Researcher: The target is the UPF0235 protein ENI37_04780 from Chloroflexota, possibly a single domain of it: MKGLRVTEAEDGCTFGVHVVPRSRRDTVVGLYGEALKVRLAAPPVEGKANRALRVFLAGRLGVTVGAVEIISGHASRHKIVHVTGVQTAQVHALLSDEHR

The starting nanobody, numbered sequentially along its chain, is: QVQLQESGGGLVQAGGSLRLSCAASGNLFNIISMGWYRQAPGKEREFVASIYRSGRTRYADSVKGRFTISRDNAKNTVYLQMNSLKPEDTAVYYCAVLLLLDVRTLATKRYWGQGTQVTVSS

A model of the two together, with the target as the first chain:
Amino acid sequence: MKGLRVTEAEDGCTFGVHVVPRSRRDTVVGLYGEALKVRLAAPPVEGKANRALRVFLAGRLGVTVGAVEIISGHASRHKIVHVTGVQTAQVHALLSDEHR
Amino acid sequence: QVQLQESGGGLVQAGGSLRLSCAASGNLFNIISMGWYRQAPGKEREFVASIYRSGRTRYADSVKGRFTISRDNAKNTVYLQMNSLKPEDTAVYYCAVLLLLDVRTLATKRYWGQGTQVTVSS
Repeated sequence: MKGLRVTEAEDGCTFGVHVVPRSRRDTVVGLYGEALKVRLAAPPVEGKANRALRVFLAGRLGVTVGAVEIISGHASRHKIVHVTGVQTAQVHALLSDEHR
Repeated sequence: QVQLQESGGGLVQAGGSLRLSCAASGNLFNIISMGWYRQAPGKEREFVASIYRSGRTRYADSVKGRFTISRDNAKNTVYLQMNSLKPEDTAVYYCAVLLLLDVRTLATKRYWGQGTQVTVSS
């Protein structure tokens, strides 16, 4: 299996994210293994990076920030998120962004 | 394993109130959400309400403003306060928990209680 691993539930999707903080801007840069690799401008302080990730994903997926839940990895660069109100195809479309 | 113990169902007149409780126990690693579904005779099970790890809630349109979901994190217990009950709310109400079982494979599973009957008479 190649690509982003996404588990779809009735209410949304769960997938992995690998975060690179203290970057020039917020962007999807591709994959890290089966996880979405995301650069964030936010510093590597847990609360700030986590909030920045939630805001970034919400904007890209067209959902509210509250719809983006970090389920695991709050203090780690390797996070598992659950996003309400999205389908697998919408999550995979994150990799099609030319601004990666 | 996960065990879900529902309580609080019963018979009530239209306009009345009931409060359902669901205590969850067992291996409750990485809860995504807890919630309530219902199934009336001859109908498919339908979503009622859920509460997420962050405390964010969601409701079916048919129950917004009348039902409130809440949680006691110390007891892993979720509650459904049902006000202004209508005969169409009559159903078996099921507690559900969605868990992330494995962070590497992203395996998830929804666990269900046995259900509690709510009957609203006119």

Modeller: All the structures and binding outcomes here are computer predictions, not measurements.

Researcher: What does L106I do in the nanobody's CDR3?

Modeller: It is predicted to be neutral, so the parent stays. Like leucine, isoleucine lies against the target's R5, F15 and I80 and hydrogen-bonds to T7 through its backbone. It adds target T14, and elsewhere binder Y52 gains a hydrogen bond to target T84 and binder R110 a salt bridge with target D11, all without a net benefit.

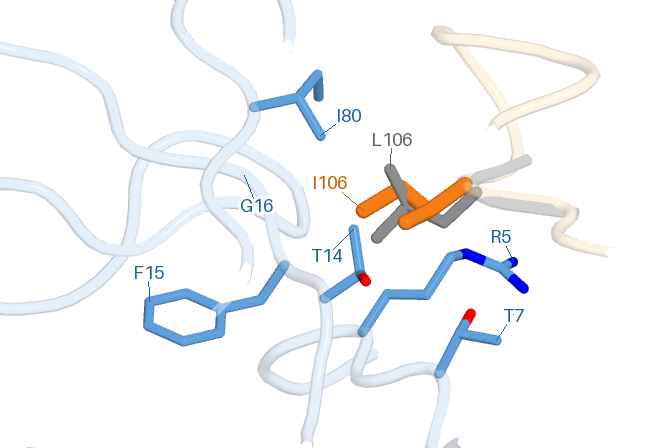
L106I near target R5, T7, F15 and I80, with the old side chain gray, the new one orange and target residues blue. Dashes in these pictures mark polar contacts in a single prediction; the text goes by what most predictions agree on, which may be fewer bonds.

Researcher: What about N30Y in CDR1 together with R56Q in CDR2?

Modeller: That mutant is a far poorer predicted binder and is dropped. N30 only grazes the target's I71 and S72, and tyrosine finds no lasting contact. R56 rests on the target's helical G66 and A67 and hydrogen-bonds to T84. Glutamine keeps G66 and bonds to target R54, but loses A67 and T84. Either mutation could be responsible.

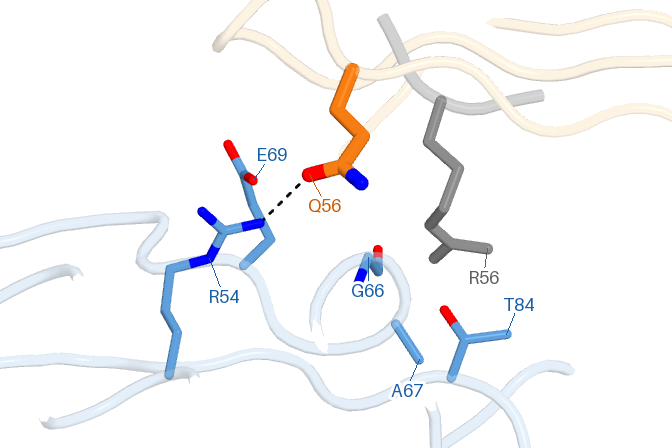
R56Q with target R54, G66, A67 and T84.

Researcher: And R56Y paired with R110Y in CDR3?

Modeller: Predicted affinity rises, and this becomes the parent. Y56 gives up the hydrogen bond to target T84 but still covers G66 and A67, whose small size plausibly lets a flat ring lie close. Y110 settles against target E10, whereas arginine only brushed E10 and D11. Binder Y52 loses its packing against target E69. The gain belongs to the pair, since neither mutation appears alone.

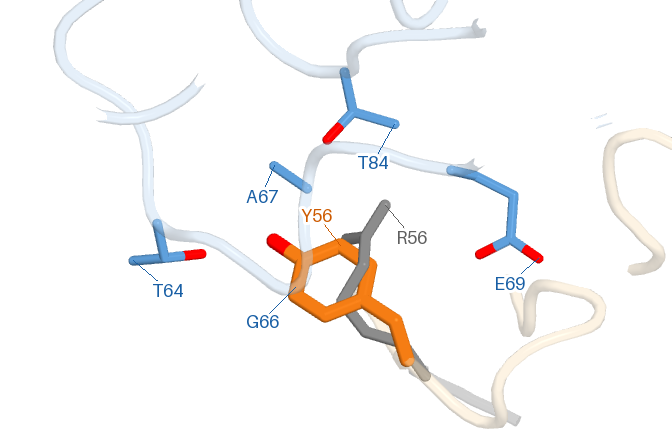
R56Y with target G66, A67 and T84.

Researcher: How does T105A fare in CDR3?

Modeller: The modelled interaction gets weaker, so threonine stays. Both residues make only glancing contact with the target's R5 and T7. Nearby, binder V103 comes off target I80 while binder L106 gains target T14. Threonine may help shape the loop, but its own contacts don't explain the loss.

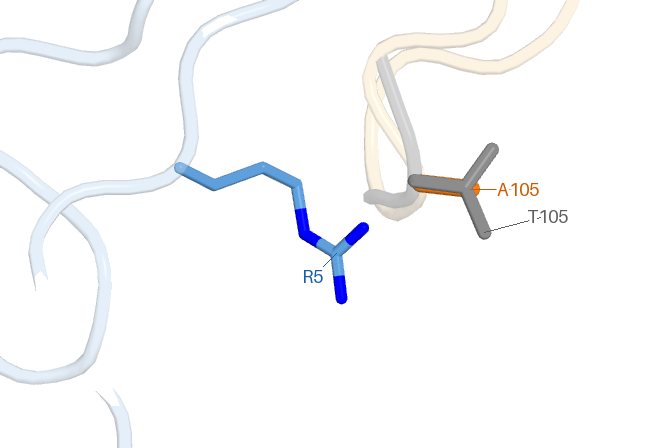
T105A beside target R5.

Researcher: What happens with S33P in CDR1 plus S54G in CDR2?

Modeller: The pair is predicted to be deleterious and is not kept. Serine and proline at 33 both just skim target D11. Binder S54 hydrogen-bonds to target E69 through both backbone and side chain, and glycine loses those bonds. Binder R53 also loses its bond to the backbone of target I71. Losing the hold on E69 is a plausible cause, though proline could contribute by constraining CDR1.

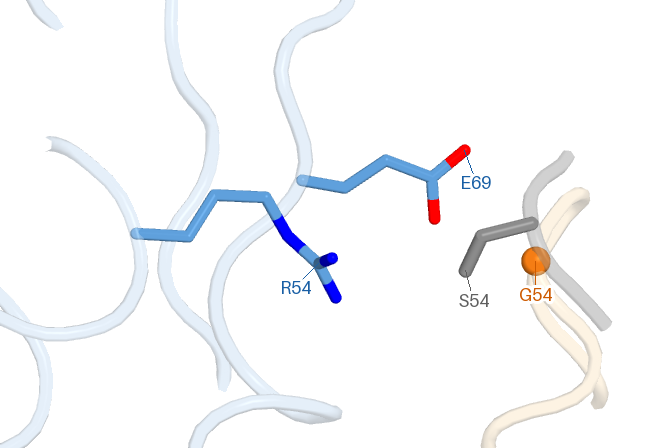
S54G with target R54 and E69.

Researcher: What does V103I do in CDR3?

Modeller: Predicted affinity hardly moves, and the parent is unchanged. Valine sits against the target's I80, while the larger isoleucine only brushes I80 and S72. A snug fit here seems to matter little.

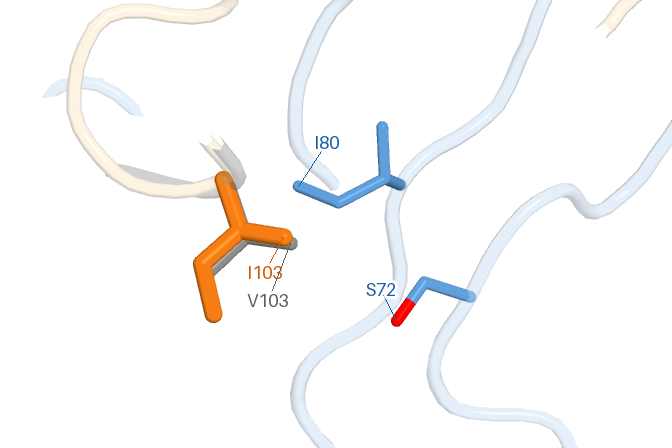
V103I near target S72 and I80.

Researcher: And L106S?

Modeller: This is expected to be a weaker binder, so leucine remains. Serine keeps the backbone bond to target T7 and touches T14 and F15, but no longer reaches R5 or I80. New contacts from binder T105 to target R5 and binder T108 to target T14 don't compensate. Since isoleucine is tolerated, the position probably needs hydrophobic bulk.

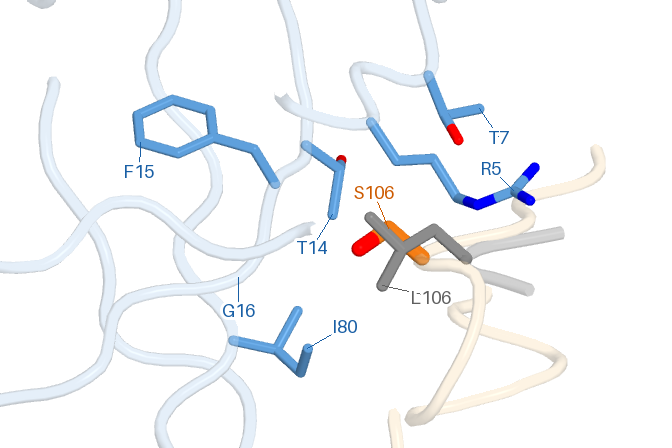
L106S with target R5, T7, T14, F15 and I80.

Researcher: What comes of L100F, also in CDR3?

Modeller: The modelled interaction is about as strong as before, and the parent stands. Phenylalanine keeps leucine's contacts with the target's I71 and I80 and extends to T14. Binder L106 also reaches T14, and binder Y110 hydrogen-bonds to target D11. Either hydrophobic side chain apparently covers the isoleucines well enough.

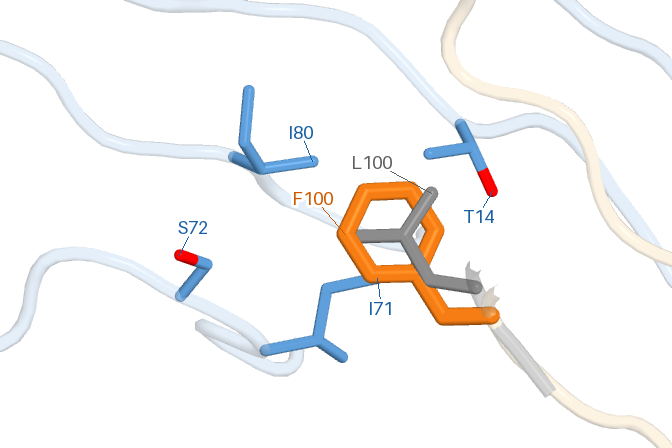
L100F with target T14, I71 and I80.

Researcher: How about Y110S?

Modeller: Predicted affinity falls, and tyrosine is retained. Its ring leans on E10 in a target loop, whereas serine has no persistent contact with the target. The short side chain probably cannot span the gap.

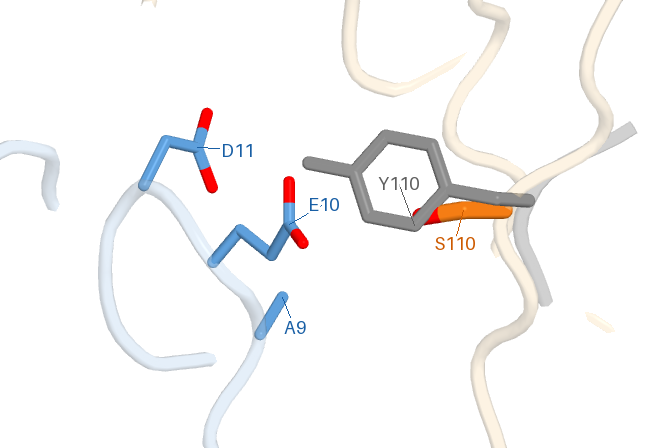
Y110S near target A9, E10 and D11.

Researcher: What does Y56I give?

Modeller: A much poorer predicted binder, which is set aside. Isoleucine touches target G66 but loses A67. Binder L98 also loses target A9 and binder Y110 loses target E10, although binder Y52 gains packing against target D11. Hydrophobicity alone seems insufficient, and a short, branched side chain may sit badly enough on this helix to disturb distant contacts.

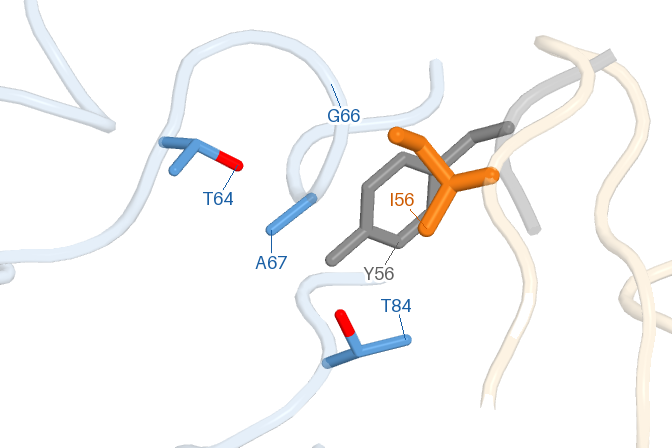
Y56I with target G66, A67 and T84.

Researcher: And R58F in CDR2 combined with T105V?

Modeller: The modelled interaction gets far weaker, so neither is kept. Phenylalanine meets target T84 as arginine does, and valine grazes target R5 and T7 as threonine does. Binder Y52, L106 and Y110 even gain contacts, with target H82, T14 and A9 respectively. Both mutations remove polar groups, but the contacts neither explain the drop nor show which is to blame.

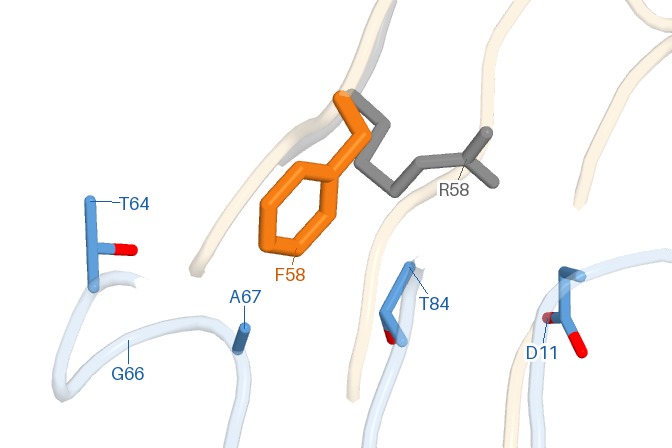
R58F with target D11, A67 and T84.

Researcher: What is the effect of R53K in CDR2?

Modeller: It is neutral in the predictions, leaving the parent as it is. Arginine hydrogen-bonds to the backbone of target I71, while lysine merely skims target E69. That bond therefore looks dispensable.

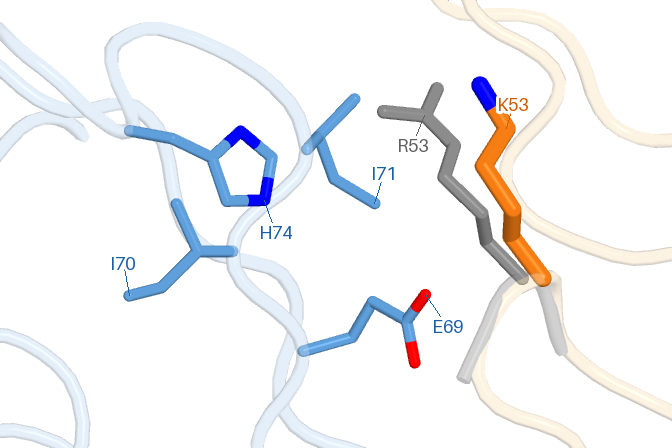
R53K with target E69, I70 and I71.

Researcher: And R53G at the same position?

Modeller: This mutant is a better predicted binder and takes over as parent. The bond to target I71 goes, and the glycine backbone hydrogen-bonds to target E69, which binder S54 already holds. Glycine's small size and flexibility may let CDR2 approach that strand in a way that arginine and lysine do not.

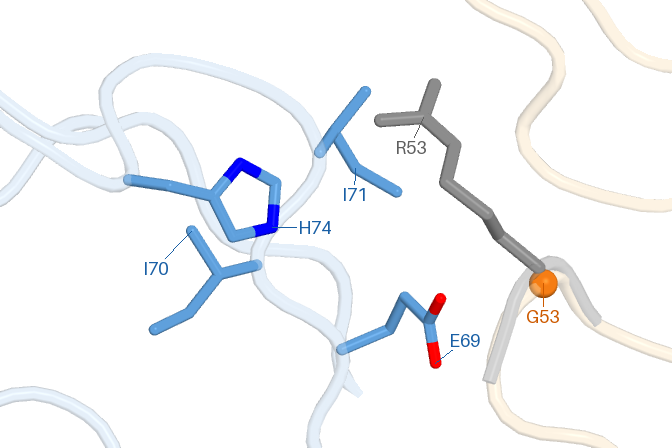
R53G with target E69, I70 and I71.

Researcher: What does V103R do?

Modeller: Predicted binding is essentially unchanged, so valine stays. Arginine keeps the contact with target I80, presumably through its hydrocarbon stem, and adds a hydrogen bond to target S72. With valine, isoleucine and arginine all comparable, this looks like a permissive position.

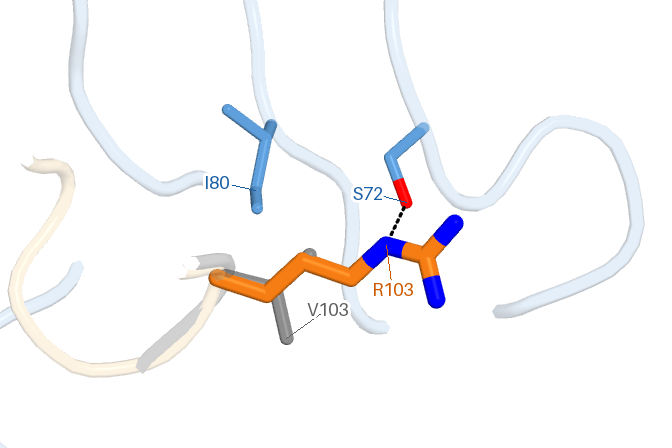
V103R with target S72 and I80.

Researcher: How does Y56E compare?

Modeller: It is predicted to be deleterious and is discarded. In the current parent, tyrosine spans the target's G66, A67 and T84, while glutamate reaches only G66. As with isoleucine, reduced coverage of the helix is a likely cause, and a carboxylate is a poor match for such small nonpolar residues.

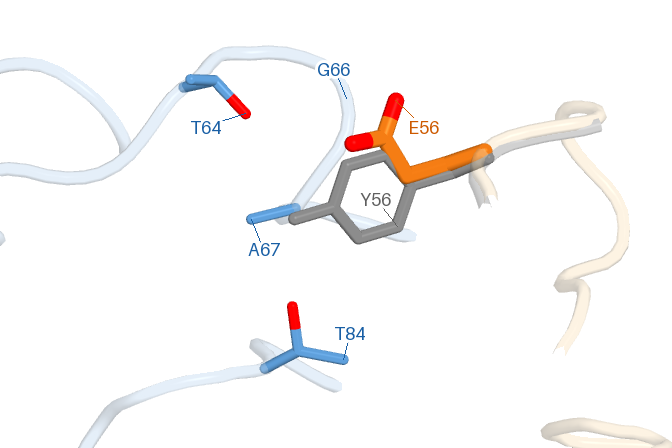
Y56E with target G66, A67 and T84.

Researcher: What about L98F in CDR3?

Modeller: The modelled interaction gets stronger, making this the new parent. Both side chains rest against A9 on a target strand, and the ring may fill the space over that small residue more fully. The contacts alone don't show why it helps, since binder T108 loses its packing with target T7 and binder Y110 with target E10.

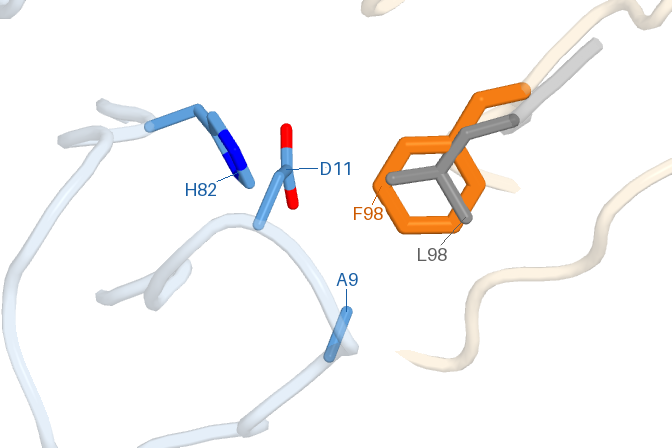
L98F with target A9, D11 and H82.

Researcher: What happens with Y110N?

Modeller: Predicted affinity holds level, and tyrosine is left in place. With binder F98 present, Y110 only brushes target E10 and D11, so asparagine's lack of a stable contact costs little. Serine at this position replaces a tyrosine still resting on E10, which may be why the outcomes differ.

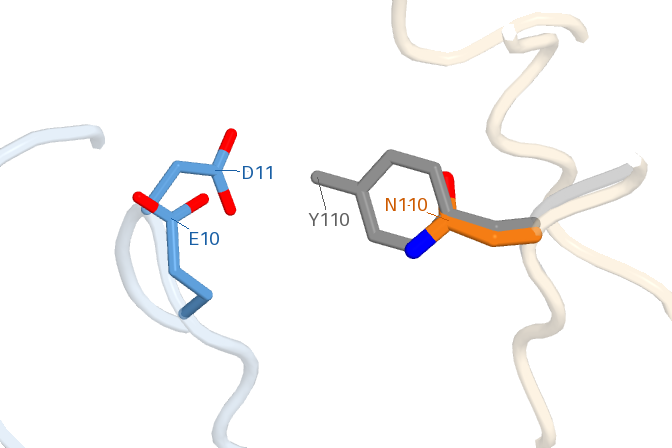
Y110N near target E10 and D11.

Researcher: And Y52S in CDR2?

Modeller: That mutant is expected to be a weaker binder and is not carried forward. Tyrosine hydrogen-bonds to target D11 and lies against T84. Serine trades both for a bond to target E69, while binder G53 loses its own bond to E69 and binder Y56 comes off T84. The ring probably supports its CDR2 neighbours as well as touching the target.

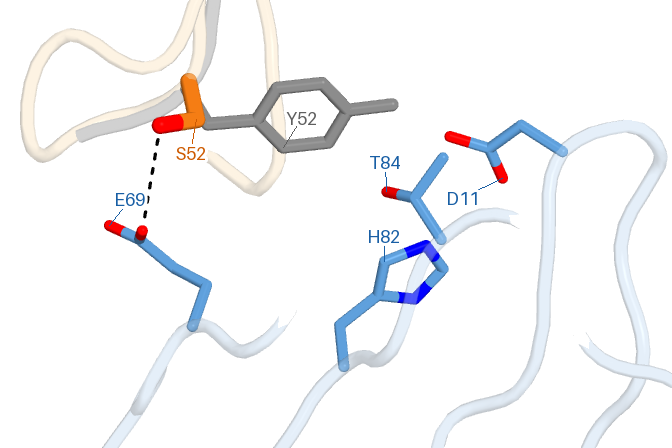
Y52S with target D11, E69 and T84.

Researcher: Which design is best overall?

Modeller: The one carrying R53G, R56Y, L98F and R110Y. It is a far better predicted binder than the start, with a confidently modelled interface. Its sequence is: QVQLQESGGGLVQAGGSLRLSCAASGNLFNIISMGWYRQAPGKEREFVASIYGSGYTRYADSVKGRFTISRDNAKNTVYLQMNSLKPEDTAVYYCAVFLLLDVRTLATKYYWGQGTQVTVSS

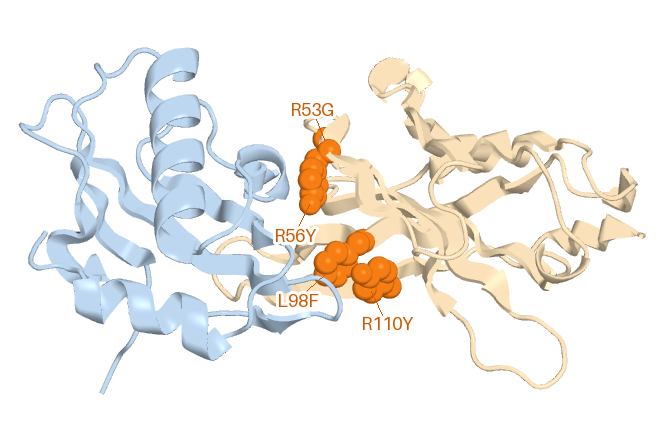
The final complex, with the target pale blue, the binder pale orange and side chains that differ from the start as orange spheres.

Researcher: What does this target want from a binder?

Modeller: In CDR2, the predictions favor tyrosine at 52 to reach target D11 and T84, glycine at 53 beside serine at 54 to hydrogen-bond with target E69, and tyrosine at 56 across target G66 and A67. Binder R58 adds contact with T84.

In CDR3, they favor phenylalanine at 98 over target A9, leucine or phenylalanine at 100 against target I71 and I80, and leucine or isoleucine at 106 against target R5, F15 and I80, with a backbone bond to T7. From CDR1, N30 meets target I71 and I32 meets I71 and H82, while framework Y37 meets target E10, though none of these is varied alone. Position 103 is tolerant, and 110 seems to matter less once F98 is present.

The predictions argue against serine at 52 or 106, isoleucine or glutamate at 56, alanine at 105, and serine at 110 when tyrosine there rests on target E10. They also disfavor N30Y with R56Q, S33P with S54G, and R58F with T105V, though only as pairs. Extra contacts alone are no guarantee of higher predicted affinity.